Design review of an antibody Fv against a PCRF domain-containing protein

The target is a PCRF domain-containing protein from Chloroflexota: MSSDDMLDQVQHYRSIVATYEQLRQEINKLLMKYGGGTENMPAEDLQRYRKLAHERDEIASEMRWLEQQLLDDDNEV

The starting Fv, numbered sequentially along each chain: VH: EVQLLESGGGLVQPGGSLRLTCATSGFTFSRYAMSWVRQAPGKGLEWVSSYGIAPGSTYYADSVKGRFTISRDNSKSTLSLHMNSLRAEDSALYFCAKSQQYSPLYQSLDSWGQGTLVTVSS VL: DIQMTQSPSTLSASVGDRVTITCRASQSISNSLAWYQQKPGKAPKLLIYTASKLQSGVPSRFSGSGSGTEFTLTISSLQPDDFATYYCQHGYFYTFTFGQGTKVEIK

Here is the predicted structure of the unmutated complex.
Amino acid sequence: MSSDDMLDQVQHYRSIVATYEQLRQEINKLLMKYGGGTENMPAEDLQRYRKLAHERDEIASEMRWLEQQLLDDDNEV
Amino acid sequence: EVQLLESGGGLVQPGGSLRLTCATSGFTFSRYAMSWVRQAPGKGLEWVSSYGIAPGSTYYADSVKGRFTISRDNSKSTLSLHMNSLRAEDSALYFCAKSQQYSPLYQSLDSWGQGTLVTVSS
Amino acid sequence: DIQMTQSPSTLSASVGDRVTITCRASQSISNSLAWYQQKPGKAPKLLIYTASKLQSGVPSRFSGSGSGTEFTLTISSLQPDDFATYYCQHGYFYTFTFGQGTKVEIK
């Protein structure tokens, strides 16, 4: 793998981490609106919370996949 | 010199099946999400399906869920669309397209193939 | 589910005209919007991404603006090569929604 490919992979990973943090921030904002939990959420906001949580979990899966690709490249050196 | 070349289109009967293939070159295929977008004659663009970066990251428009299966082969740099239970409304020019951005929050398609024509007719 | 509505559906213009096409989203999409140009028998070509960023190789007479729910594509001085159909598009988590298109025709 070339050094250009490695830099691009790191940039990709950083972009995914930023996306993950954006989703975490949106989830936290929604939770804080209702006292830090979901038990008092109206149905619309509970539905939005579930969607955001699913998306966060999807991006976390992508993040773990990209982390493994970067670690495998380091171990080959 | 990104290149996307679709193939596998043709004439099929309703209920039939086709496999479309998109051969790619000029970029690191495994790093980019890939999409199928279709256009019926005289109509606008309609997204069909996408494959993200991680294995199993597949997405489908409601109109094709359960009938179409998207796959990618990173070792061959190819994207595929297996289409089953075809209907007349699936008749369209099918484009393969490459995502521009890494982040899934801001997605556009910066490279497109020429398309392969699918016609579903009795 | 987010819907994208373009206006107008068709517009007639002369070379040299300033042309503006509008795209409205059914809910806020921040700046996650792109514009494409398509000529008959050809694949779409990306013009603008993230609402306002010009794709490499696209003439500077094209510009995009807007955020939230209302976006515009502007051609500052229409050229003969610009007669085409234009689409807006929102993309999120590998799913895409296109506007219905705006055909720009010669007057």
């Amino acid at each position: 793998m070339s050094s250009d490919d490695m830099l691009d992979q790191v940039q990709h990973y950083r972009s995914i981490v930023a996306t993950y943090e954006q989703l975490r921030q949106e989830i936290n904002k929604l939770l804080m609106k209702y006292g830090g939990g979901t038990e008092n959420m109206p149905a619309e906001d509970l539905q939005r919370y579930r969607k955001l949580a699913h998306e966060r979990d999807e991006i976390a899966s992508e993040m773990r996949w990209l982390e493994q690709q970067l670690l495998d490249d380091d171990n080959e050196v | 010199e990104v290149q996307l070349l679709e193939s596998g289109g043709g004439l099929v009967q309703p209920g039939g099946s086709l496999r479309l293939t998109c051969a790619t070159s000029g970029f690191t295929f495994s790093r980019y999400a890939m999409s199928w977008v279709r256009q019926a004659p005289g109509k606008g663009l309609e997204w069909v399906s996408s494959y993200g970066i991680a294995p199993g990251s597949t997405y489908y428009a409601d109109s094709v869920k359960g009938r179409f299966t998207i796959s990618r082969d990173n070792s061959k740099s190819t994207l595929s669309l297996h289409m089953n239970s075809l209907r007349a409304e699936d008749s369209a020019l099918y484009f393969c397209a490459k995502s521009q951005q890494y982040s899934p929050l801001y997605q556009s398609l910066d490279s497109w193939g020429q398309g392969t024509l699918v016609t579903v007719s009795s | 589910d987010i819907q994208m509505t373009q206006s107008p559906s068709t517009l007639s213009a002369s070379v040299g005209d300033r042309v503006t096409i509008t795209c409205r989203a059914s809910q806020s999409i921040s700046n996650s919007l792109a514009w494409y140009q398509q000529k008959p028998g050809k694949a779409p070509k990306l013009l603008i991404y993230t609402a306002s960023k010009l794709q490499s190789g696209v003439p500077s007479r094209f510009s995009g603006s807007g955020s939230g729910t209302e976006f515009t594509l502007t051609i500052s001085s229409l050229q003969p090569d610009d007669f085409a159909t234009y689409y807006c598009q929102h993309g999120y988590f590998y799913t895409f929604t296109f506007g219905q298109g705006t055909k720009v025709e010669i007057k």

All structures and binding outcomes here are computed predictions, not measurements.

1. For binding to the target, mutating heavy-chain Thr28 to Ile, Ile53 to Pro and Ala54 to Met is predicted to be beneficial. Ile28 rests against target Asp5 and Asp8, where threonine had no stable contact, and Pro53 keeps the contact with target His12. The longer Met54 adds target Ser61 to alanine's partners, Glu62 and Trp65. Broader packing may outweigh the light-chain packing lost at target Leu23 and Glu62, though no one mutation can be credited. This mutant becomes the incumbent, the design on which further mutations are made.

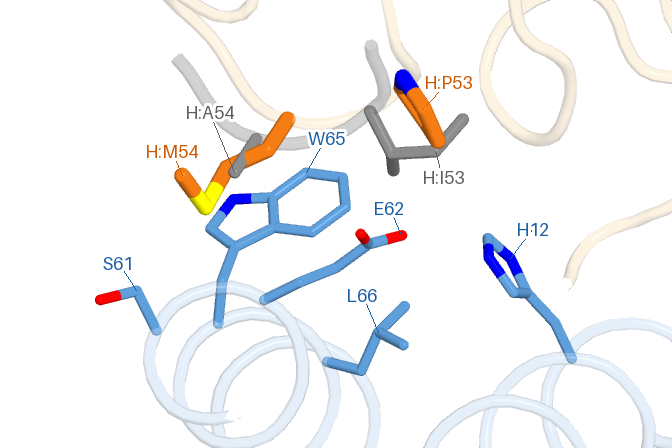
Heavy-chain Ala54 to Met and Ile53 to Pro near target His12, Ser61, Glu62 and Trp65, with old side chains gray, new ones orange and target residues blue. Here and below, any dashes link polar atoms that lie close in one sampled model; some don't hold up in repeat predictions, and the text doesn't count them.

2. With heavy-chain Arg31 to Lys and Tyr59 to Asn, plus light-chain Phe93 to His, predicted affinity falls far below the incumbent's. Arg31 had formed a salt bridge with target Asp8, Tyr59 had grazed target Glu58, and Phe93 had lain against target Glu55 and Ile59. The mutant cannot be placed reliably, so shorter reach and lost hydrophobic contact are only possible causes.

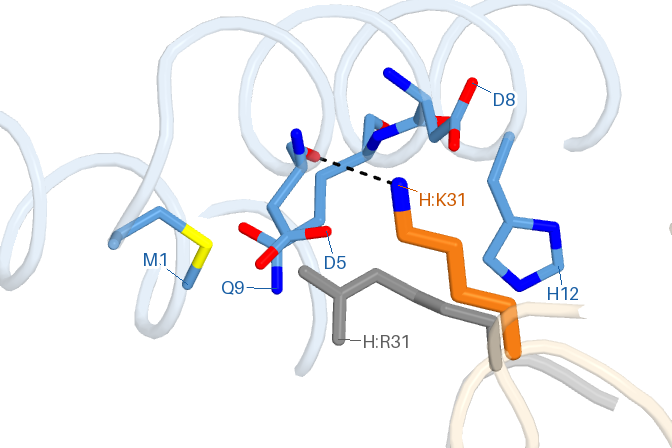
Heavy-chain Arg31 to Lys near target Asp5, Asp8 and Gln9.

3. The form with heavy-chain Met54 to Phe, Leu105 to Lys and Tyr106 to Pro is expected to grip the target far less tightly. In the incumbent, Met54 meets target Ser61, Glu62 and Trp65, Leu105 covers target Thr19 and Gln22, and Tyr106 hydrogen-bonds to that glutamine. No dependable complex emerges. A rigid ring, a new charge or a constrained CDR-H3 backbone could each be responsible.

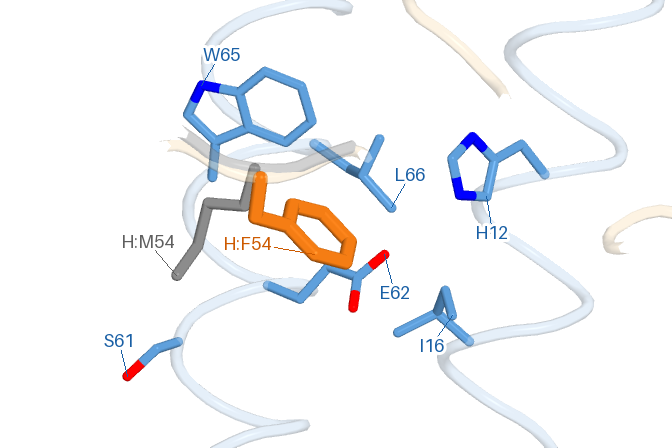
Heavy-chain Met54 to Phe, overlaid on the incumbent near target Ser61, Glu62 and Trp65.

4. For modelled binding, heavy-chain Met54 to Leu, Pro55 to Val and Tyr59 to Asn are together strongly detrimental. Met54 and Pro55 had both leaned on target Trp65, and branched replacements may fit its flat ring less well. The mutant's position is uncertain, however, and replacing Tyr59 beside target Glu58 may also matter.

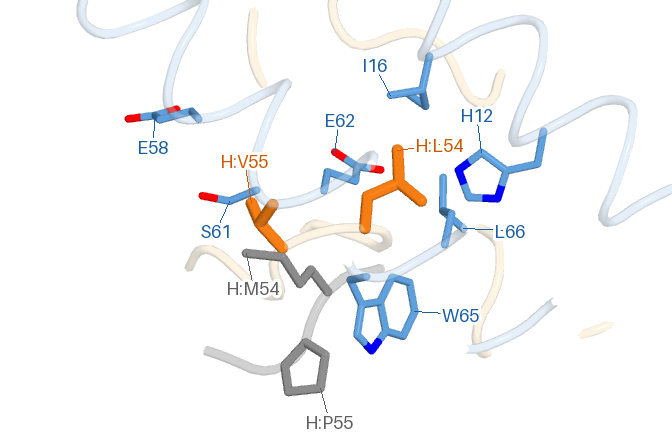
Heavy-chain Met54 to Leu and Pro55 to Val, overlaid on the incumbent near target Glu62 and Trp65.

5. With light-chain Tyr92 to Arg, predicted affinity rises above the incumbent's. Tyrosine's hydrogen bond to target Glu55 becomes a salt bridge, and packing against that glutamate remains. The charge pair appears to outweigh the like charge of nearby target Lys51. Elsewhere, heavy-chain Leu105 gains contact with target Leu23, while light-chain Phe93 leaves target Ile59. This mutant becomes the incumbent.

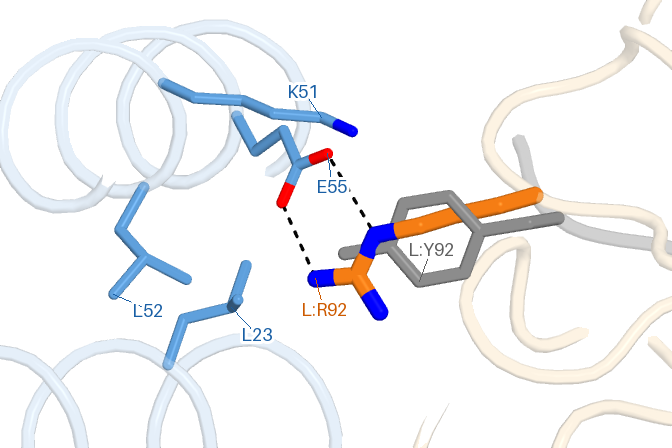
Light-chain Tyr92 to Arg near target Lys51, Leu52 and Glu55.

6. The heavy-chain Leu105 to Lys form is predicted to hold the target far less tightly. Leucine had nestled against target Thr19, Gln22 and Leu23, and the mutant finds no convincing binding position. Lysine probably pays too much to shed water from its charged tip on a patch with no acid to receive it.

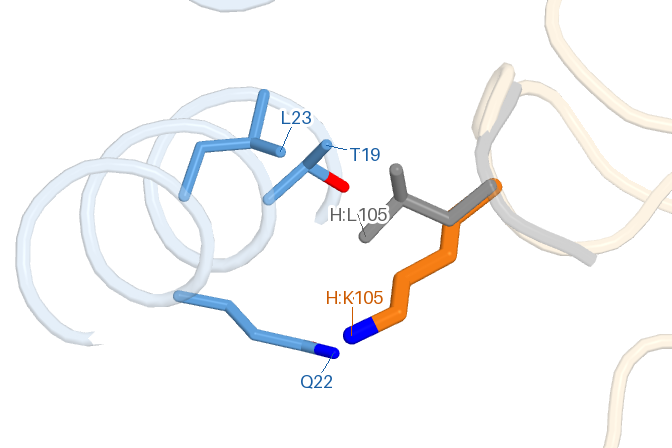
Heavy-chain Leu105 to Lys, overlaid on the incumbent near target Thr19, Gln22 and Leu23.

7. For binding, heavy-chain Pro104 to Val is computed to be strongly detrimental. Local contacts do not explain this, since valine keeps target Thr19 and Ile59 and adds Ile16. Farther away, heavy-chain Arg31 trades its salt bridge with target Asp8 for one with Asp73, and heavy-chain Ile28 and Pro53 lose target Asp8 and His12, respectively. Proline may hold CDR-H3 in a shape that aligns the wider interface.

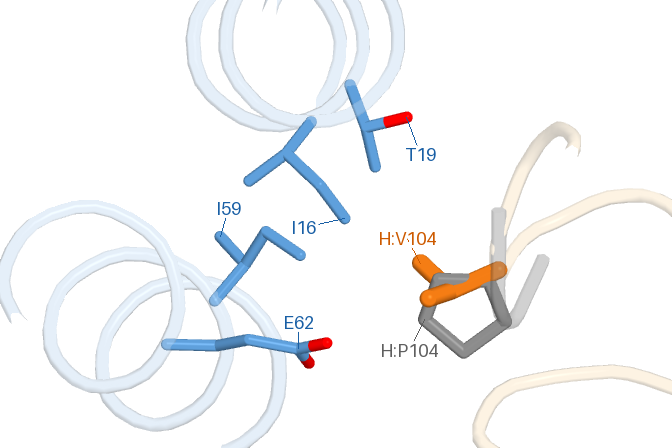
Heavy-chain Pro104 to Val near target Ile16, Thr19 and Ile59.

8. With heavy-chain Pro104 to Val and Leu105 to Lys, plus light-chain Phe93 to Leu, modelled affinity drops far below the incumbent's. Val104 gains target Ile16 and a backbone hydrogen bond to Ser15 but loses Ile59, while Lys105 only brushes target Ser15 and Gln22. Leu93 keeps target Glu55, exchanging Leu23 and Glu58 for Ile59. Both heavy-chain mutations are damaging alone, so Leu93 cannot be judged.

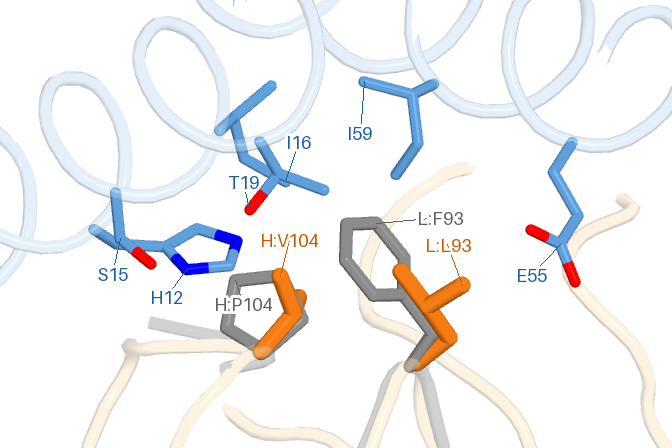
Heavy-chain Pro104 to Val and light-chain Phe93 to Leu near target Ile16, Thr19, Glu55 and Ile59, with the incumbent overlaid on the mutant.

9. The heavy-chain Ser103 to Asp form is expected to grip far less tightly. Serine had hydrogen-bonded to target Thr19, and the mutant yields no trustworthy complex. A negative charge probably sits poorly beside hydrophobic target Ile16, especially on a face already rich in acids.

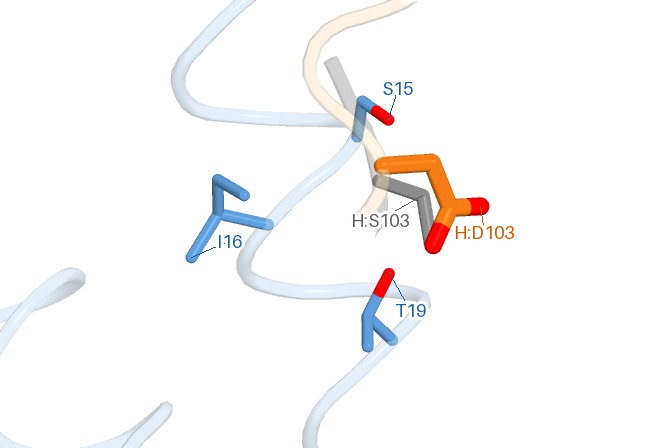
Heavy-chain Ser103 to Asp, overlaid on the incumbent near target Ser15, Ile16 and Thr19.

10. For predicted binding, heavy-chain Arg31 to Ala is strongly detrimental. Arginine had hydrogen-bonded to the backbone of target Asp5, formed a salt bridge with Asp8 and lain along Gln9. The mutant's placement is unresolved, but a methyl group offers neither charge nor reach, which suggests that an anchor has been removed.

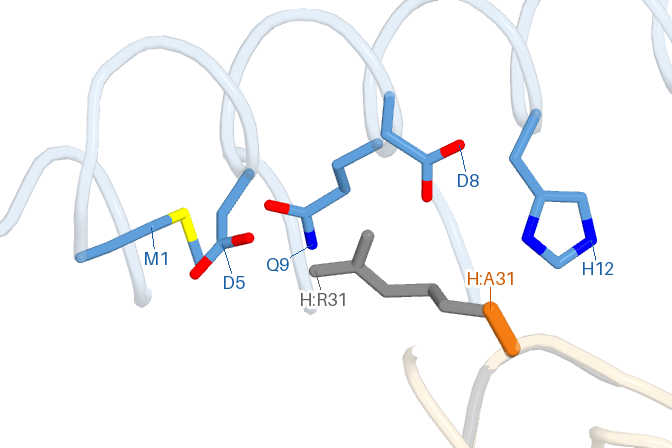
Heavy-chain Arg31 to Ala, overlaid on the incumbent near target Asp5, Asp8 and Gln9.

11. With heavy-chain Arg31 to Gly, computed affinity is far lower than the incumbent's. No side chain remains to engage target Asp5, Asp8 or Gln9, and no reliable arrangement is found. Glycine may also loosen CDR-H1, but the similar result with alanine points to the missing arginine.

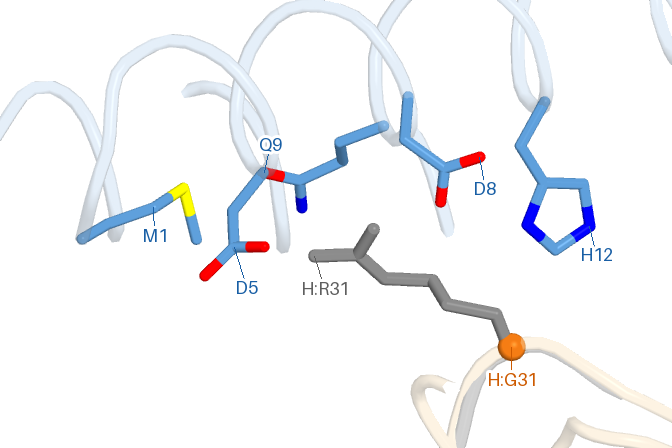
Heavy-chain Arg31 to Gly, overlaid on the incumbent near target Asp5, Asp8 and Gln9.

12. The form with heavy-chain Tyr59 to Arg, Tyr102 to Arg and Ser103 to Ile is predicted to grip more tightly. Two tyrosine hydrogen bonds become salt bridges, Arg59 with target Glu58 and Arg102 with target Asp8, and position 102 stays against target His12. Ile103 exchanges serine's hydrogen bond to target Thr19 for packing against Ser15 and Ile16. Heavy-chain Arg31 gains a salt bridge with target Asp5, though some packing is lost elsewhere. Charge pairing and hydrophobic fit plausibly both help, but their shares cannot be separated. This mutant becomes the incumbent.

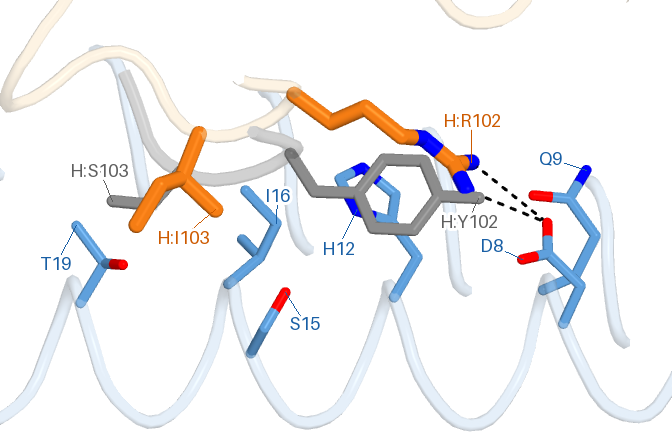
Heavy-chain Tyr102 to Arg and Ser103 to Ile near target Asp8, His12, Ser15 and Ile16.

13. For binding, heavy-chain Arg102 to Pro and Leu105 to Phe, with light-chain Phe93 to Gly, are predicted to be strongly detrimental. Proline cannot make arginine's salt bridge to target Asp8, and glycine removes a ring that had spanned target Leu23, Glu55, Glu58 and Ile59. Phe105 might also crowd target Thr19, where leucine had rested. Without a credible complex, the cause remains open.

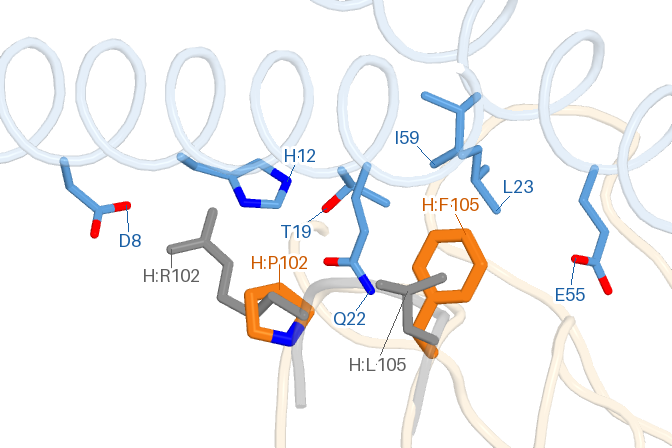
Heavy-chain Leu105 to Phe and Arg102 to Pro, overlaid on the incumbent near target Asp8, His12, Thr19 and Leu23.

14. With light-chain Arg92 to Tyr, expected affinity falls far below the incumbent's. The restored tyrosine still lies against target Glu55, but offers a hydrogen bond in place of the salt bridge. This mirrors mutant 5 in a different background and supports the inference that positive charge is what helps here.

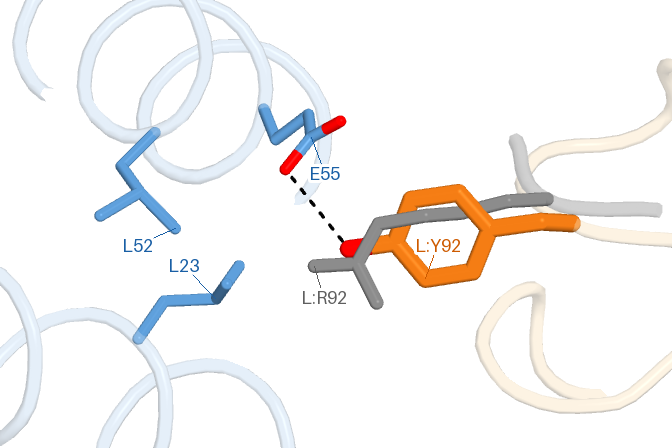
Light-chain Arg92 to Tyr near target Leu23, Leu52 and Glu55.

15. The form with heavy-chain Met54 to Pro and Arg102 to Tyr, plus light-chain Arg92 to Tyr, is modelled as gripping far less tightly. Neutral tyrosines cannot keep the salt bridges to target Asp8 and Glu55, and proline lacks methionine's reach across target Ser61, Glu62 and Trp65. The mutant has no well-defined placement. The light-chain reversal could account for the loss alone, so little is learned about the other two.

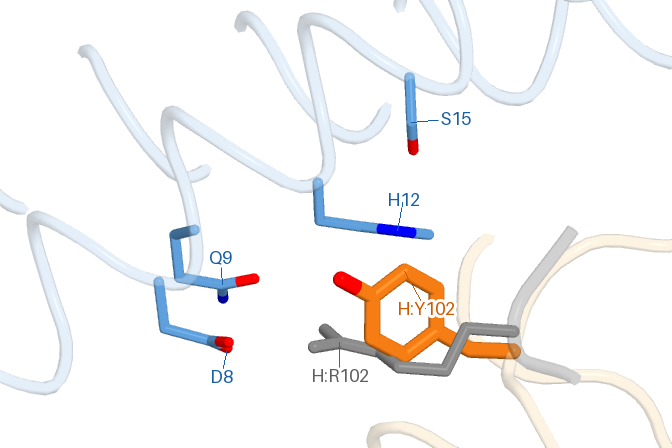
Heavy-chain Arg102 to Tyr, overlaid on the incumbent near target Asp8 and His12.

16. For computed binding, heavy-chain Arg31 to Gly is strongly detrimental in this incumbent too. Salt bridges to target Asp5 and Asp8 give way to a glancing contact with His12. Although heavy-chain Arg102 also pairs with target Asp8 in the incumbent, it apparently cannot stand in for Arg31.

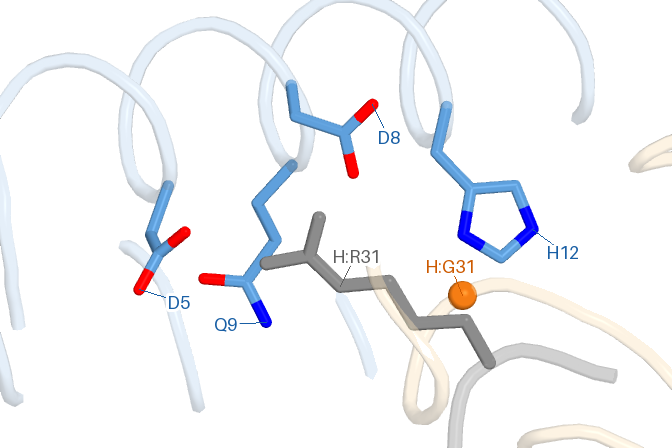
Heavy-chain Arg31 to Gly near target Asp5, Asp8 and His12.

17. With heavy-chain Arg102 to Gln and Pro104 to Tyr, plus light-chain Gln27 to Tyr, predicted affinity decreases sharply from the incumbent's. Gln102 loses the salt bridge to target Asp8 and only skims His12. Tyr104 adds target Ile16 and a hydrogen bond to Glu62, but heavy-chain Ile103 comes away from target Ser15 and Ile16. Light-chain position 27 makes no lasting contact either way. The lost charge pair and disturbed loop packing are the likelier causes.

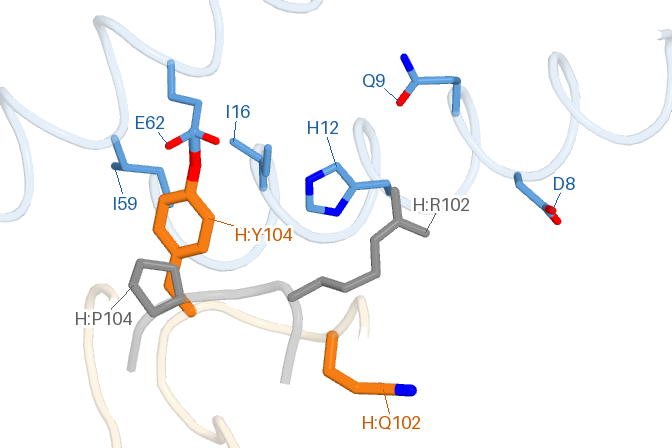
Heavy-chain Pro104 to Tyr and Arg102 to Gln near target Asp8, His12, Ile16, Ile59 and Glu62.

18. The heavy-chain Arg102 to Pro form is expected to hold the target far less tightly. Proline keeps contact with target His12 but gives up Asp8, and heavy-chain Arg31 loses its salt bridge to target Asp5. Both tyrosine and arginine had engaged target Asp8, so that link probably matters, although proline's backbone constraint may contribute.

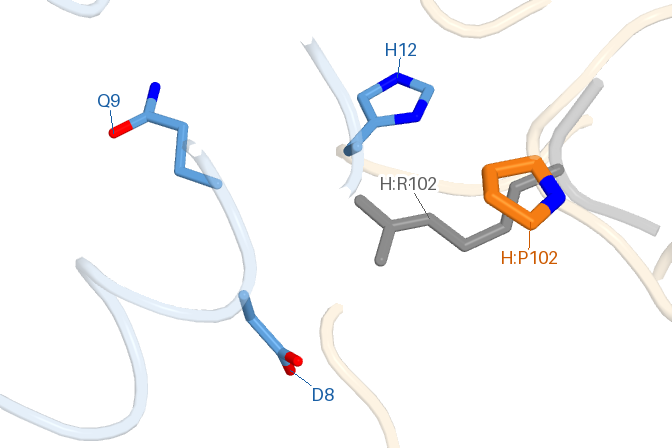
Heavy-chain Arg102 to Pro near target Asp8, Gln9 and His12.

The best design is mutant 12, which carries heavy-chain Thr28 to Ile, Ile53 to Pro, Ala54 to Met, Tyr59 to Arg, Tyr102 to Arg and Ser103 to Ile, with light-chain Tyr92 to Arg. It is predicted to bind far better than the starting Fv, and its interface is modelled with confidence.

Its sequence: VH: EVQLLESGGGLVQPGGSLRLTCATSGFIFSRYAMSWVRQAPGKGLEWVSSYGPMPGSTRYADSVKGRFTISRDNSKSTLSLHMNSLRAEDSALYFCAKSQQRIPLYQSLDSWGQGTLVTVSS VL: DIQMTQSPSTLSASVGDRVTITCRASQSISNSLAWYQQKPGKAPKLLIYTASKLQSGVPSRFSGSGSGTEFTLTISSLQPDDFATYYCQHGRFYTFTFGQGTKVEIK

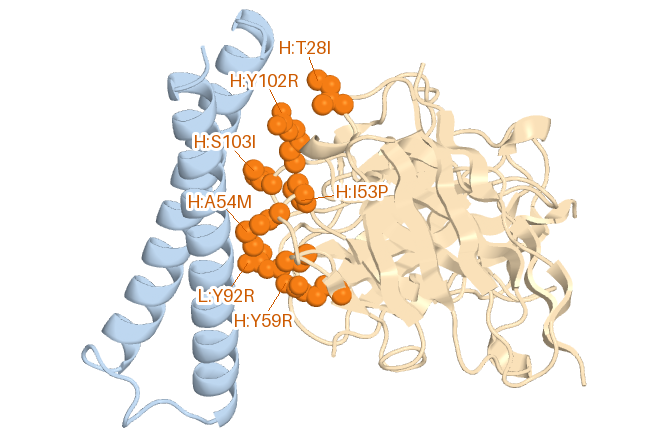
The whole final complex, with the target pale blue, the binder pale orange and side chains that differ from the start as orange spheres.

The predictions favor a binder that meets the acids of this helical face with arginines. Heavy-chain Arg31 pairs with target Asp5 and Asp8, heavy-chain Arg102 with target Asp8, heavy-chain Arg59 with target Glu58, and light-chain Arg92 with target Glu55. Single mutations support Arg31 and Arg92 most clearly. Arg102 is tested alone only against proline, and Arg59 only in combination.

Between these charges, the predictions favor nonpolar side chains: heavy-chain Ile103 against target Ser15 and Ile16, heavy-chain Pro104 against target Ile59, heavy-chain Leu105 against target Thr19, and light-chain Phe93 across target Leu23, Glu55, Glu58 and Ile59. Heavy-chain Pro53, Met54 and Pro55 gather around target Trp65, and light-chain Tyr94 hydrogen-bonds to target Glu62. Of these binder residues, only Pro104 and Leu105 are supported by single mutations.

The predictions disfavor truncating heavy-chain Arg31, returning light-chain Arg92 to tyrosine, putting proline at heavy-chain 102, and introducing aspartate at heavy-chain 103 or lysine at 105. They also favor leaving heavy-chain Pro104 alone, since a replacement can gain local contacts while the interface as a whole fares far worse.